Side-chain substitutions in an antibody Fv modelled against a biotin attachment protein

The target was a biotin attachment protein, or possibly a single domain of one, with the sequence: MAEYTVVLPQYGMGMQDGEIVRWLKQPGDVVNEGDTLVEVEAAKTTVEVPSPVSGTLTRIVAEVGETIDVRAPIAIIETA

The site comprised strand residues, including Glu3 to Thr5, Thr58 to Ile60, Glu66, Ile76 and Glu78, and loop residues such as Pro27, Val61, Glu63, Arg71 and Pro73. The starting Fv was: VH: QVQLVQSGSELKKPGASVKVSCKASGYTSTQYYMHWVRQAPGQGLEWMGWINVAIRKPTYADDFKGRFVFSLDTSVSTAYLQISSLKAEDTAVYYCARDDRRILEIEYWGQGTLVTVSS VL: DIVMTQSPLSLPVTPGEPASISCKSSQSLLSPNGVIIFLAWYLQKPGQSPQLLIYWESKRASGVPDRFSGSGSGTDFTLKISRVEAEDVGVYYCKQSLQGQAFGQGTKLEIK

Backbone model:
């Protein structure tokens, strides 16, 4: 079993951070690559962060209401 | 402020069992791993494994698969290490330790629990 | 399994002088997305629990004096203390956190 650290992607040239709005997956959920994990508000826009891999979401690092820097960890996915 | 308070030292005979407790306070999220780390007298730190508190799933390092069991009682914010069939070589200080959720590294340590196994 | 190898294992120092501790990993500690290097340094002072000094190779933990610095190249990592003080006595451990956890053997820093 390997752990994949999901980071907050940069969605726009000026994006420095984003606020976690809601998680669409819970710890223990099986996720497929491309599934939406979380909604993030950056500036005036809500963006969806997809899972970069398939596996099991084991940990939510960035909780709802927190502001997270671009490239900082937001979740852990356990892969085969 | 995060605090981890462990149960007191134990003196046991070979073949007995021990259960070490680790009570967490100062934090309400379950999005962390509780680690267990062993340090035999005069020796280095040895990672034993963790329990994912959010999903209650233990993971053990290879050398600790068997007689070592991690568990949780979330009603009292307490993690447990149980060691069965104690051997003299289990004599060590046992630490619980919690990672920081944001940096994903162990940052908070209990004071340690000395378990002594002698005949 | 990722093996962490420290050198030296014992490091006597004169107060006020610099110190350097090496740690080598058996494989890369870089996260799959290439953003984070999962290498940390800990200090265990005599009679105390370990304390985090450095995470992600080079970031100082809260409250750690700036005389402590971490660096690395590939699988080779270094902890430096620019001016050793009496309070720096203890055992220093590197640790990987990319695949489970694994500590190095420790480096005992002593004042001579």
């Amino acid at each position: 079993m390997a752990e994949y650290t999901v980071v907050l992607p940069q969605y726009g040239m000026g994006m420095q951070d984003g606020e976690i709005v809601r998680w669409l997956k819970q710890p223990g959920d099986v996720v497929n690559e491309g599934d939406t994990l979380v909604e993030v508000e950056a500036a005036k826009t809500t963006v969806e962060v997809p899972s970069p891999v398939s596996g099991t979401l084991t940990r939510i690092v960035a909780e709802v209401g927190e502001t997270i820097d671009v490239r900082a960890p937001i979740a852990i996915i356990e892969t085969a | 402020q995060v605090q981890l308070v462990q149960s007191g030292s134990e003196l046991k005979k070979p073949g007995a069992s021990v259960k070490v407790s680790c009570k967490a306070s100062g934090y309400t999220s379950t999005q962390y791993y509780m680690h267990w780390v062993r340090q035999a007298p005069g020796q280095g730190l040895e990672w034993m494994g963790w329990i994912n508190v959010a999903i209650r799933k233990p993971t053990y390092a290879d050398d600790f698969k068997g007689r070592f069991v991690f568990s949780l009682d979330t009603s009292v914010s307490t993690a447990y290490l149980q060691i069965s069939s104690l051997k003299a070589e289990d004599t060590a200080v046992y630490y619980c330790a919690r990672d920081d959720r944001r940096i994903l590294e162990i940052e908070y340590w209990g004071q340690g629990t000395l378990v002594t196994v002698s005949s | 399994d990722i093996v962490m190898t420290q050198s030296p294992l014992s490091l006597p120092v004169t107060p006020g002088e610099p110190a350097s501790i090496s740690c080598k990993s058996s494989q890369s500690l870089l996260s799959p997305n290439g953003v984070i290097i999962f290498l940390a340094w800990y200090l265990q002072k005599p009679g105390q629990s370990p304390q985090l000094l450095i995470y992600w190779e080079s970031k100082r933990a809260s409250g750690v004096p700036d005389r402590f610095s971490g660096s690395g190249s590939g699988t080779d990592f270094t902890l430096k203390i620019s001016r050793v003080e009496a309070e720096d006595v203890g055992v220093y451990y590197c640790k990987q956190s990319l695949q489970g956890q694994a500590f190095g053997q420790g480096t005992k820093l002593e004042i001579k």

All structures and binding outcomes here came from computation, and none from experiment. Numbering is sequential along each chain; antibody residues are marked heavy or light, and unmarked residues are the target's. Each variant was made from and compared with the template, the best design up to that point.

Heavy p.Arg102Tyr replaced a CDR-H3 arginine that formed a salt bridge with Glu66. It was predicted to leave affinity essentially unchanged, and the template was kept. Tyrosine hydrogen-bonded to Glu66 and lay against it, perhaps compensating for the charge, although heavy Ser29 lost its hydrogen bond to Glu63.

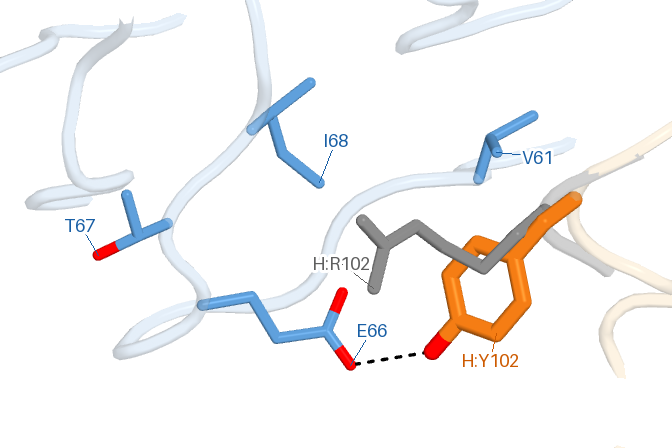
Heavy p.Arg102Tyr near Val61, Glu66 and Ile68, with the old side chain gray, the new one orange and target residues blue. In every panel, a dashed line is a polar contact in that particular model; only those that persist from model to model count as bonds in the text.

Heavy p.Arg101Tyr altered the neighbouring arginine, which hydrogen-bonded to the Val61 backbone, rested on Val61 and Glu63, and formed salt bridges with Glu63 and Glu66. Following this substitution, the Fv was expected to bind far less tightly. No reliable complex emerged, plausibly because a rigid, neutral ring could not serve this acidic patch.

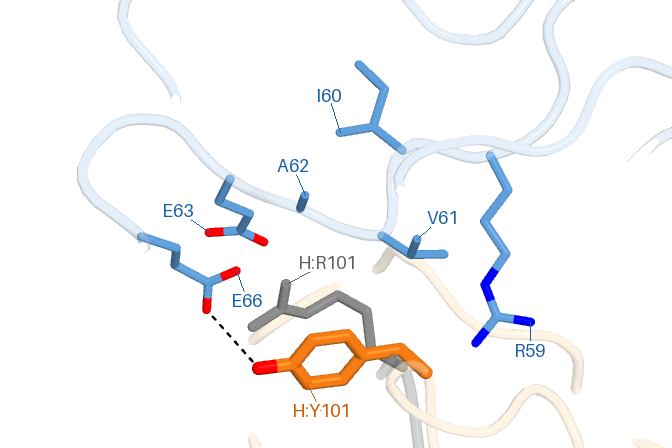
Heavy p.Arg101Tyr beside Val61, Glu63 and Glu66.

Heavy p.Tyr33Arg/p.Leu104Trp changed a CDR-H1 tyrosine that hydrogen-bonded to Glu3 and lay against Glu3 and Arg59, and a CDR-H3 leucine that rested on Pro73 and Ile76. Against the template, predicted binding was greatly inferior. The placement of the Fv was uncertain; tryptophan may have crowded the nonpolar surface, but neither substitution was isolated.

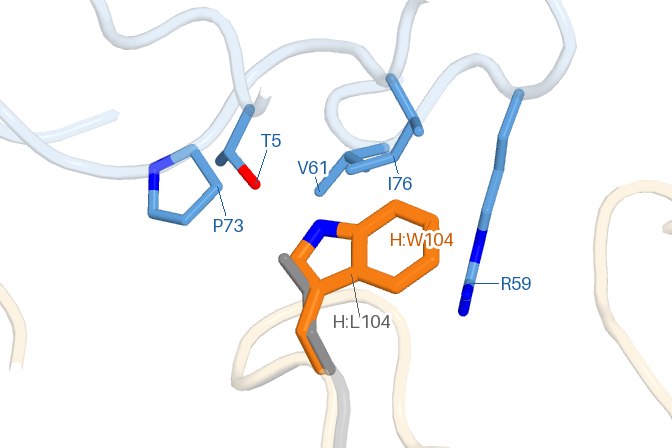
Heavy p.Leu104Trp, superimposed on the template's pose, near Arg59, Pro73 and Ile76.

Heavy p.Tyr32Asp/p.Tyr33Arg paired the same arginine with replacement of a tyrosine that only grazed Arg59. Computed affinity stayed about level, and the template remained. Heavy Asp32 was equally peripheral, while heavy Arg33 formed a salt bridge with Glu3 but lay against the like-charged Arg59, so attraction and repulsion may have cancelled. This tolerance cast suspicion on the tryptophan in the preceding variant.

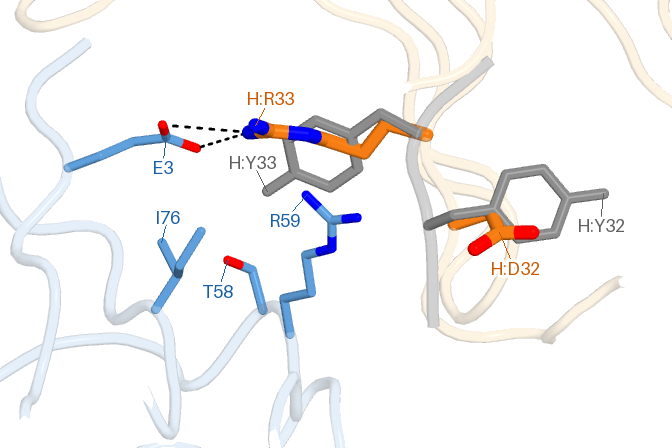
Heavy p.Tyr32Asp/p.Tyr33Arg near Glu3, Thr58 and Arg59.

Heavy p.Ala54Tyr enlarged a CDR-H2 residue resting on Pro27. The resulting Fv was expected to bind about as tightly as the template, which stood. The ring found no partner beyond Pro27, suggesting that there was room here but little to gain.

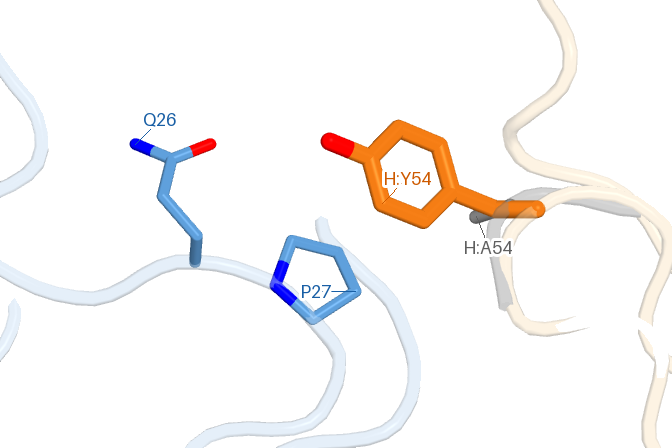
Heavy p.Ala54Tyr beside Gln26 and Pro27.

Heavy p.Arg102Met removed the charge that paired with Glu66. Modelled binding was similar to that of the template, which was again retained. Methionine settled against Val61 instead, implying that the salt bridge could be traded for nonpolar contact.

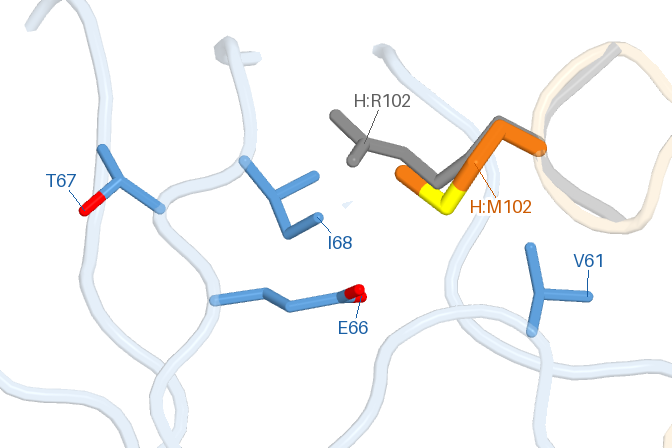
Heavy p.Arg102Met near Val61, Glu66 and Ile68.

Light p.Pro32Asn replaced a CDR-L1 proline lying against Tyr4. The substitution improved predicted affinity and entered the template. Asparagine also lay against Tyr4, so its contacts did not explain the gain; removing proline may have let the loop sit more comfortably.

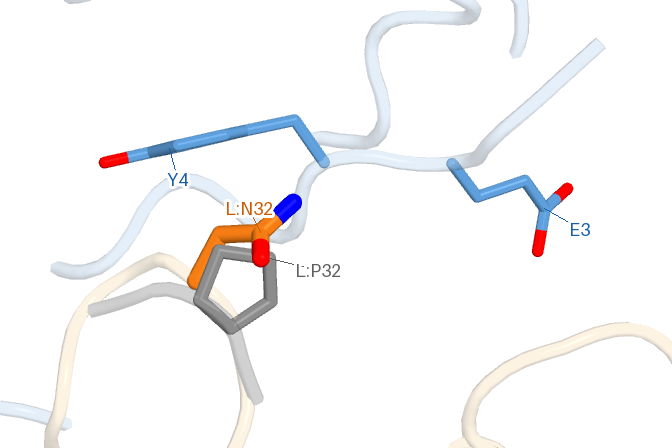
Light p.Pro32Asn beside Glu3 and Tyr4.

Heavy p.Arg101Tyr/light p.Asn33Thr changed the arginine now contacting Val61, Glu63 and Glu66, and a CDR-L1 asparagine that touched Tyr4 and hydrogen-bonded to the Thr5 backbone. Much looser binding was predicted, with no dependable binding arrangement. The tyrosine alone had been as damaging earlier, so little could be inferred about the threonine.

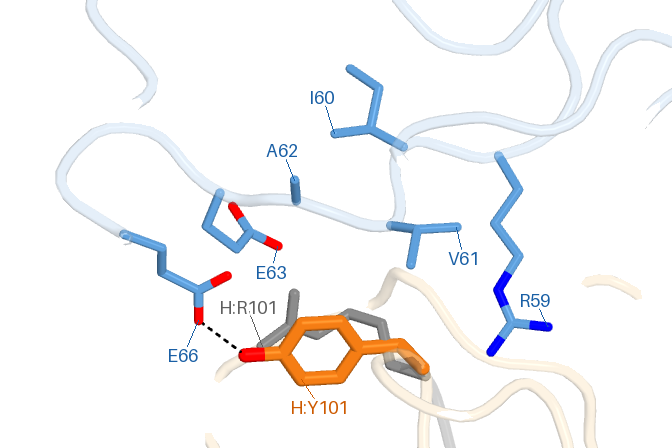
Heavy p.Arg101Tyr among Arg59, Val61, Glu63 and Glu66.

Heavy p.Arg101Val put a small branched residue in place of that arginine, with its Val61 backbone bond and Glu66 salt bridge. Set against the template, its computed binding was inferior. Valine lay against Arg59 and Val61, and heavy Leu104 gained contact with Arg59, but packing apparently could not replace the polar interactions.

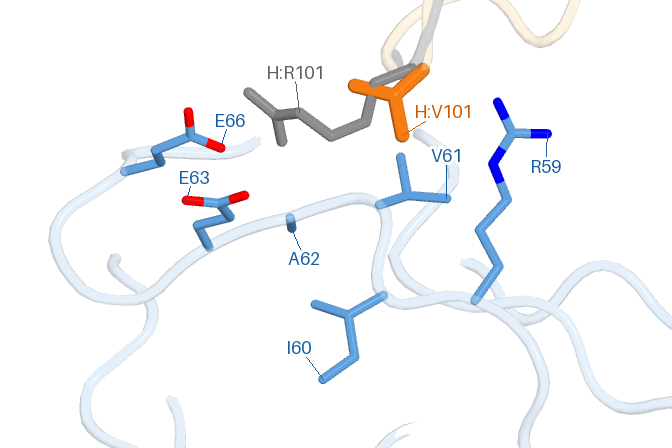
Heavy p.Arg101Val near Arg59, Val61 and Glu66.

Heavy p.Ile55Leu/p.Arg101Ala combined truncation of the same arginine with exchange of a CDR-H2 isoleucine resting on Pro27 and Thr58. The pair weakened predicted affinity. Leucine kept both partners, whereas alanine scarcely reached Arg59 and Val61. Although heavy Leu104 gained contact with Val61, the missing arginine was the likelier cause.

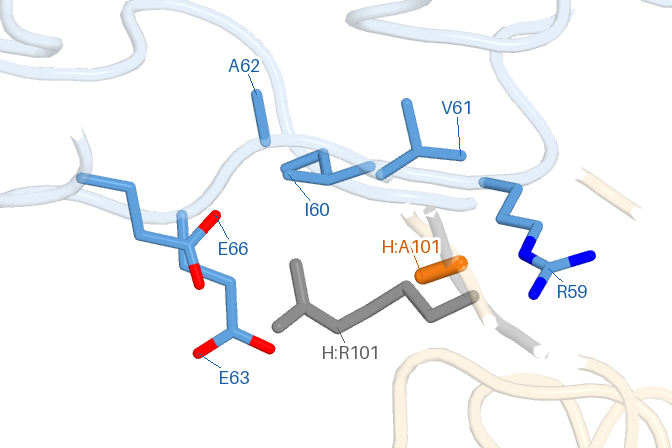
Heavy p.Arg101Ala near Arg59, Val61 and Glu66.

Heavy p.Arg101Tyr was then made alone in the template carrying light Asn32, again removing the link to Val61, Glu63 and Glu66. This Fv was expected to bind much less tightly. Tyrosine now touched Val61 and hydrogen-bonded to Glu66, but the backbone bond and salt bridge were gone, as was the bond from heavy Ser29 to Glu63. A hydroxyl seemed a poor substitute for a guanidinium group here.

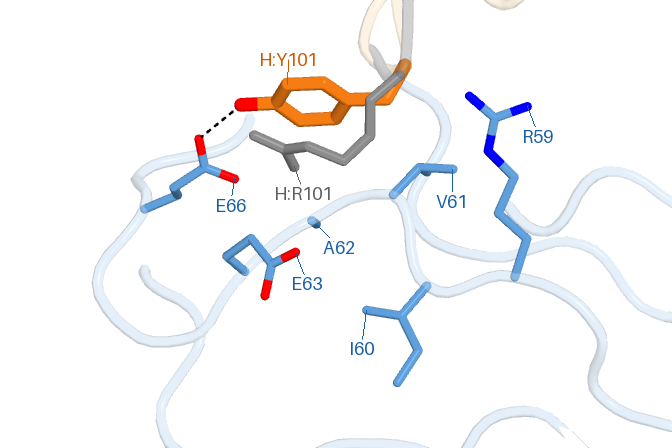
Heavy p.Arg101Tyr with Val61, Ala62, Glu63 and Glu66.

Light p.Ser31Asp changed a CDR-L1 serine that had no consistent target contact. Its predicted binding was superior, and it became the template. Aspartate only brushed Thr5, but light Asn32 gained a hydrogen bond to the Thr5 backbone and heavy Leu104 reached Arg59. The benefit was probably indirect, perhaps through loop positioning.

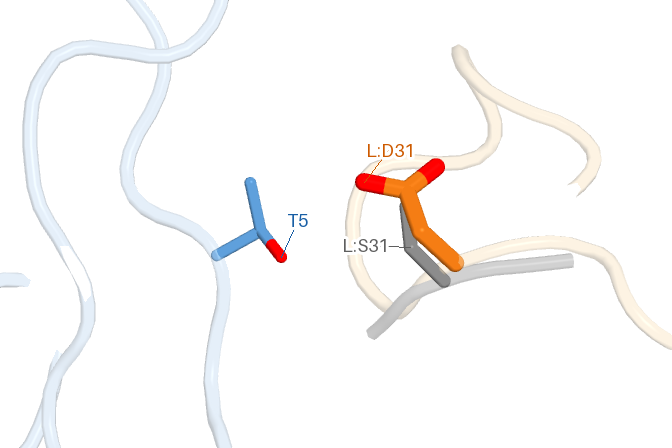
Light p.Ser31Asp near Thr5.

Heavy p.Arg102Glu/light p.Asn33Asp replaced the arginine paired with Glu66 and the asparagine that bonded to the Thr5 backbone and touched Val7. Computed affinity fell sharply. Heavy Glu102 faced the like charge of Glu66, while light Asp33 hydrogen-bonded to Tyr4 instead of Thr5. Light Asn32 also lost its Thr5 bond, although light Phe38 gained contact there. Repulsion and lost backbone bonding could both have contributed.

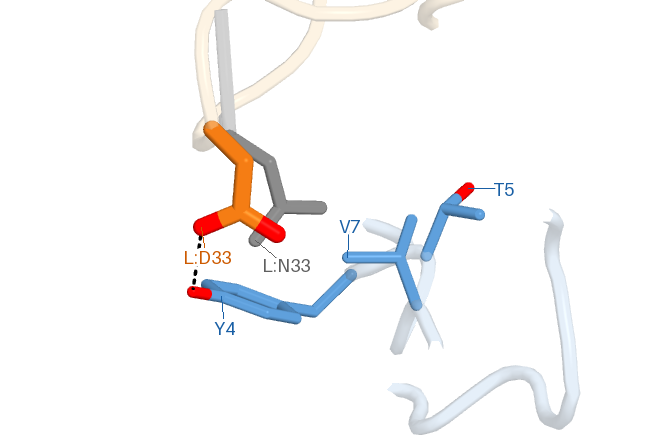
Light p.Asn33Asp beside Tyr4, Thr5 and Val7.

Heavy p.Leu104Gly/light p.Gly34Tyr removed the side chain resting on Arg59, Pro73 and Ile76, and enlarged a CDR-L1 glycine that just reached Arg71. Following these substitutions, far weaker binding was expected, and no convincing complex was obtained. Glycine may have left a cavity, or tyrosine may have distorted the loop; the effects could not be separated.

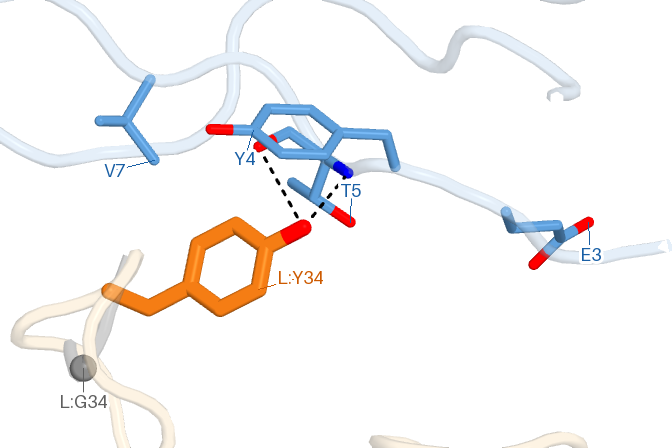
Light p.Gly34Tyr near Glu3, Tyr4, Thr5 and Val7.

Heavy p.Gln31Met/p.Asp99Gln altered a CDR-H1 glutamine that bonded to Arg59 through its own backbone, touched Ile60 and bonded to that residue's backbone, along with a CDR-H3 aspartate salt-bridged to Arg59. Modelled binding was markedly inferior, and the pose was unresolved. Losing the countercharge to Arg59 was a plausible cause, but so was losing the glutamine amide.

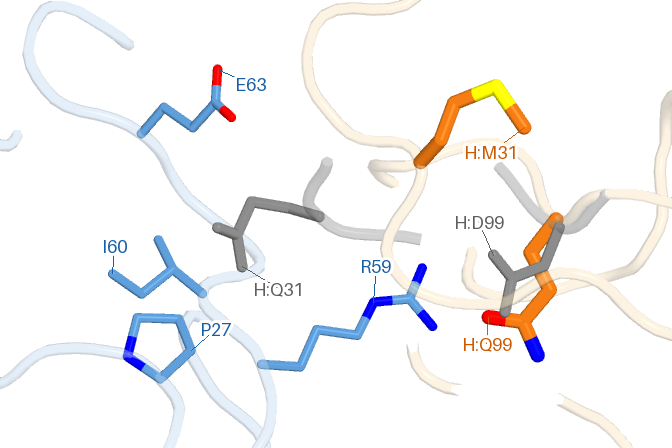
Heavy p.Gln31Met/p.Asp99Gln, superimposed on the template's pose, near Arg59, Ile60 and Glu63.

Heavy p.Gln31Asn/p.Tyr33Asn shortened that glutamine and replaced the tyrosine, which by then hydrogen-bonded to Glu3 and Thr58 and lay against Arg59. The pair improved predicted affinity and was carried forward. Heavy Asn31 still touched Ile60 but now hydrogen-bonded to Glu63, heavy Asn33 kept only the Arg59 contact, and heavy Leu104 lost Arg59. With the earlier hydrogen bonds gone, the contacts did not readily explain the gain, and neither substitution could be credited alone.

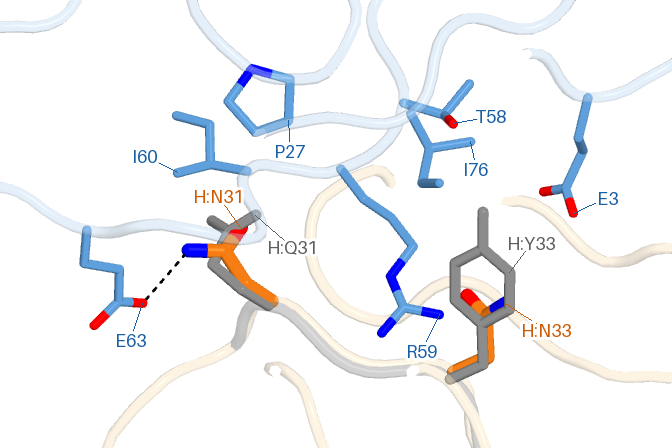
Heavy p.Gln31Asn/p.Tyr33Asn near Glu3, Arg59, Ile60 and Glu63.

Heavy p.Ile55Leu, on its own, exchanged the isoleucine on Pro27 and Thr58 for its isomer. Binding was expected to be about as tight as before, and the template was unchanged. Leucine preserved both contacts, supporting the view that alanine had caused the earlier paired loss.

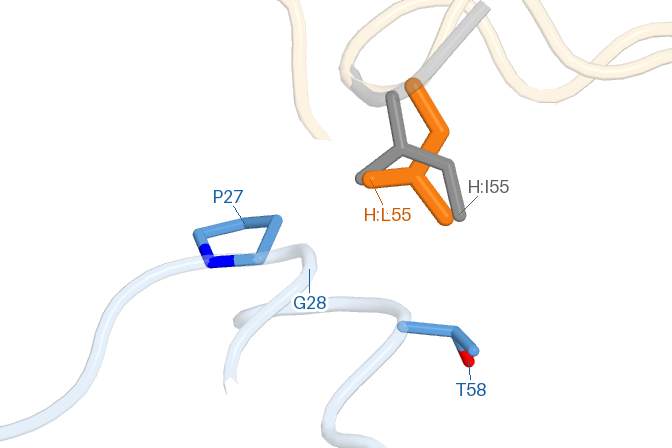
Heavy p.Ile55Leu beside Pro27, Gly28 and Thr58.

Light p.Ile36Met replaced a CDR-L1 isoleucine resting on Pro73. Predicted binding was practically indistinguishable from that of the template, which was kept. Methionine reached Thr5 as well as Pro73, but its greater flexibility may have offset the added contact.

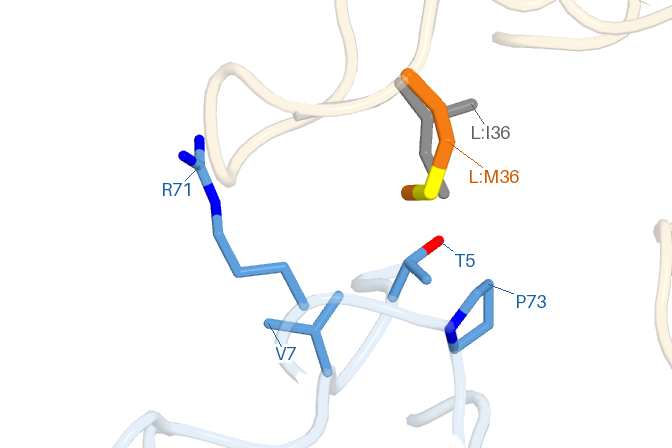
Light p.Ile36Met near Thr5, Arg71 and Pro73.

The best design therefore carried heavy p.Gln31Asn/p.Tyr33Asn and light p.Ser31Asp/p.Pro32Asn. It was predicted to bind far better than the starting Fv, through a confidently modelled interface. Its sequence was: VH: QVQLVQSGSELKKPGASVKVSCKASGYTSTNYNMHWVRQAPGQGLEWMGWINVAIRKPTYADDFKGRFVFSLDTSVSTAYLQISSLKAEDTAVYYCARDDRRILEIEYWGQGTLVTVSS VL: DIVMTQSPLSLPVTPGEPASISCKSSQSLLDNNGVIIFLAWYLQKPGQSPQLLIYWESKRASGVPDRFSGSGSGTDFTLKISRVEAEDVGVYYCKQSLQGQAFGQGTKLEIK

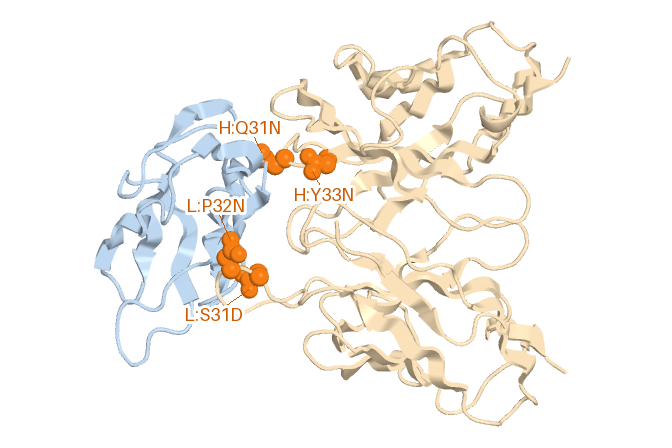
The final complex, with the target pale blue, the Fv pale orange and side chains differing from the start as orange spheres.

Overall, the predictions favored arginine at heavy 101, joining the Val61 backbone to the charges of Glu63 and Glu66; tyrosine, valine and alanine all accompanied losses. Heavy 102 accepted arginine, tyrosine or methionine, whereas an acid facing Glu66 appeared best avoided. On the weaker evidence of paired substitutions, they favored keeping heavy Asp99 opposite Arg59, a medium aliphatic residue at heavy 104 against Val61, Pro73 and Ile76, and light Asn33 at the Thr5 backbone. Heavy Lys57 paired with Glu78 and heavy Asn52 with the Thr58 backbone, but neither was tested.

The predicted gains came from small polar residues in the first loop of each chain: asparagines together at heavy 31 and 33, aspartate at light 31 and asparagine in place of proline at light 32. Nonpolar packing on Pro27 and Pro73 was retained, but enlarging or reshaping heavy 54, heavy 55 or light 36 offered no computed advantage.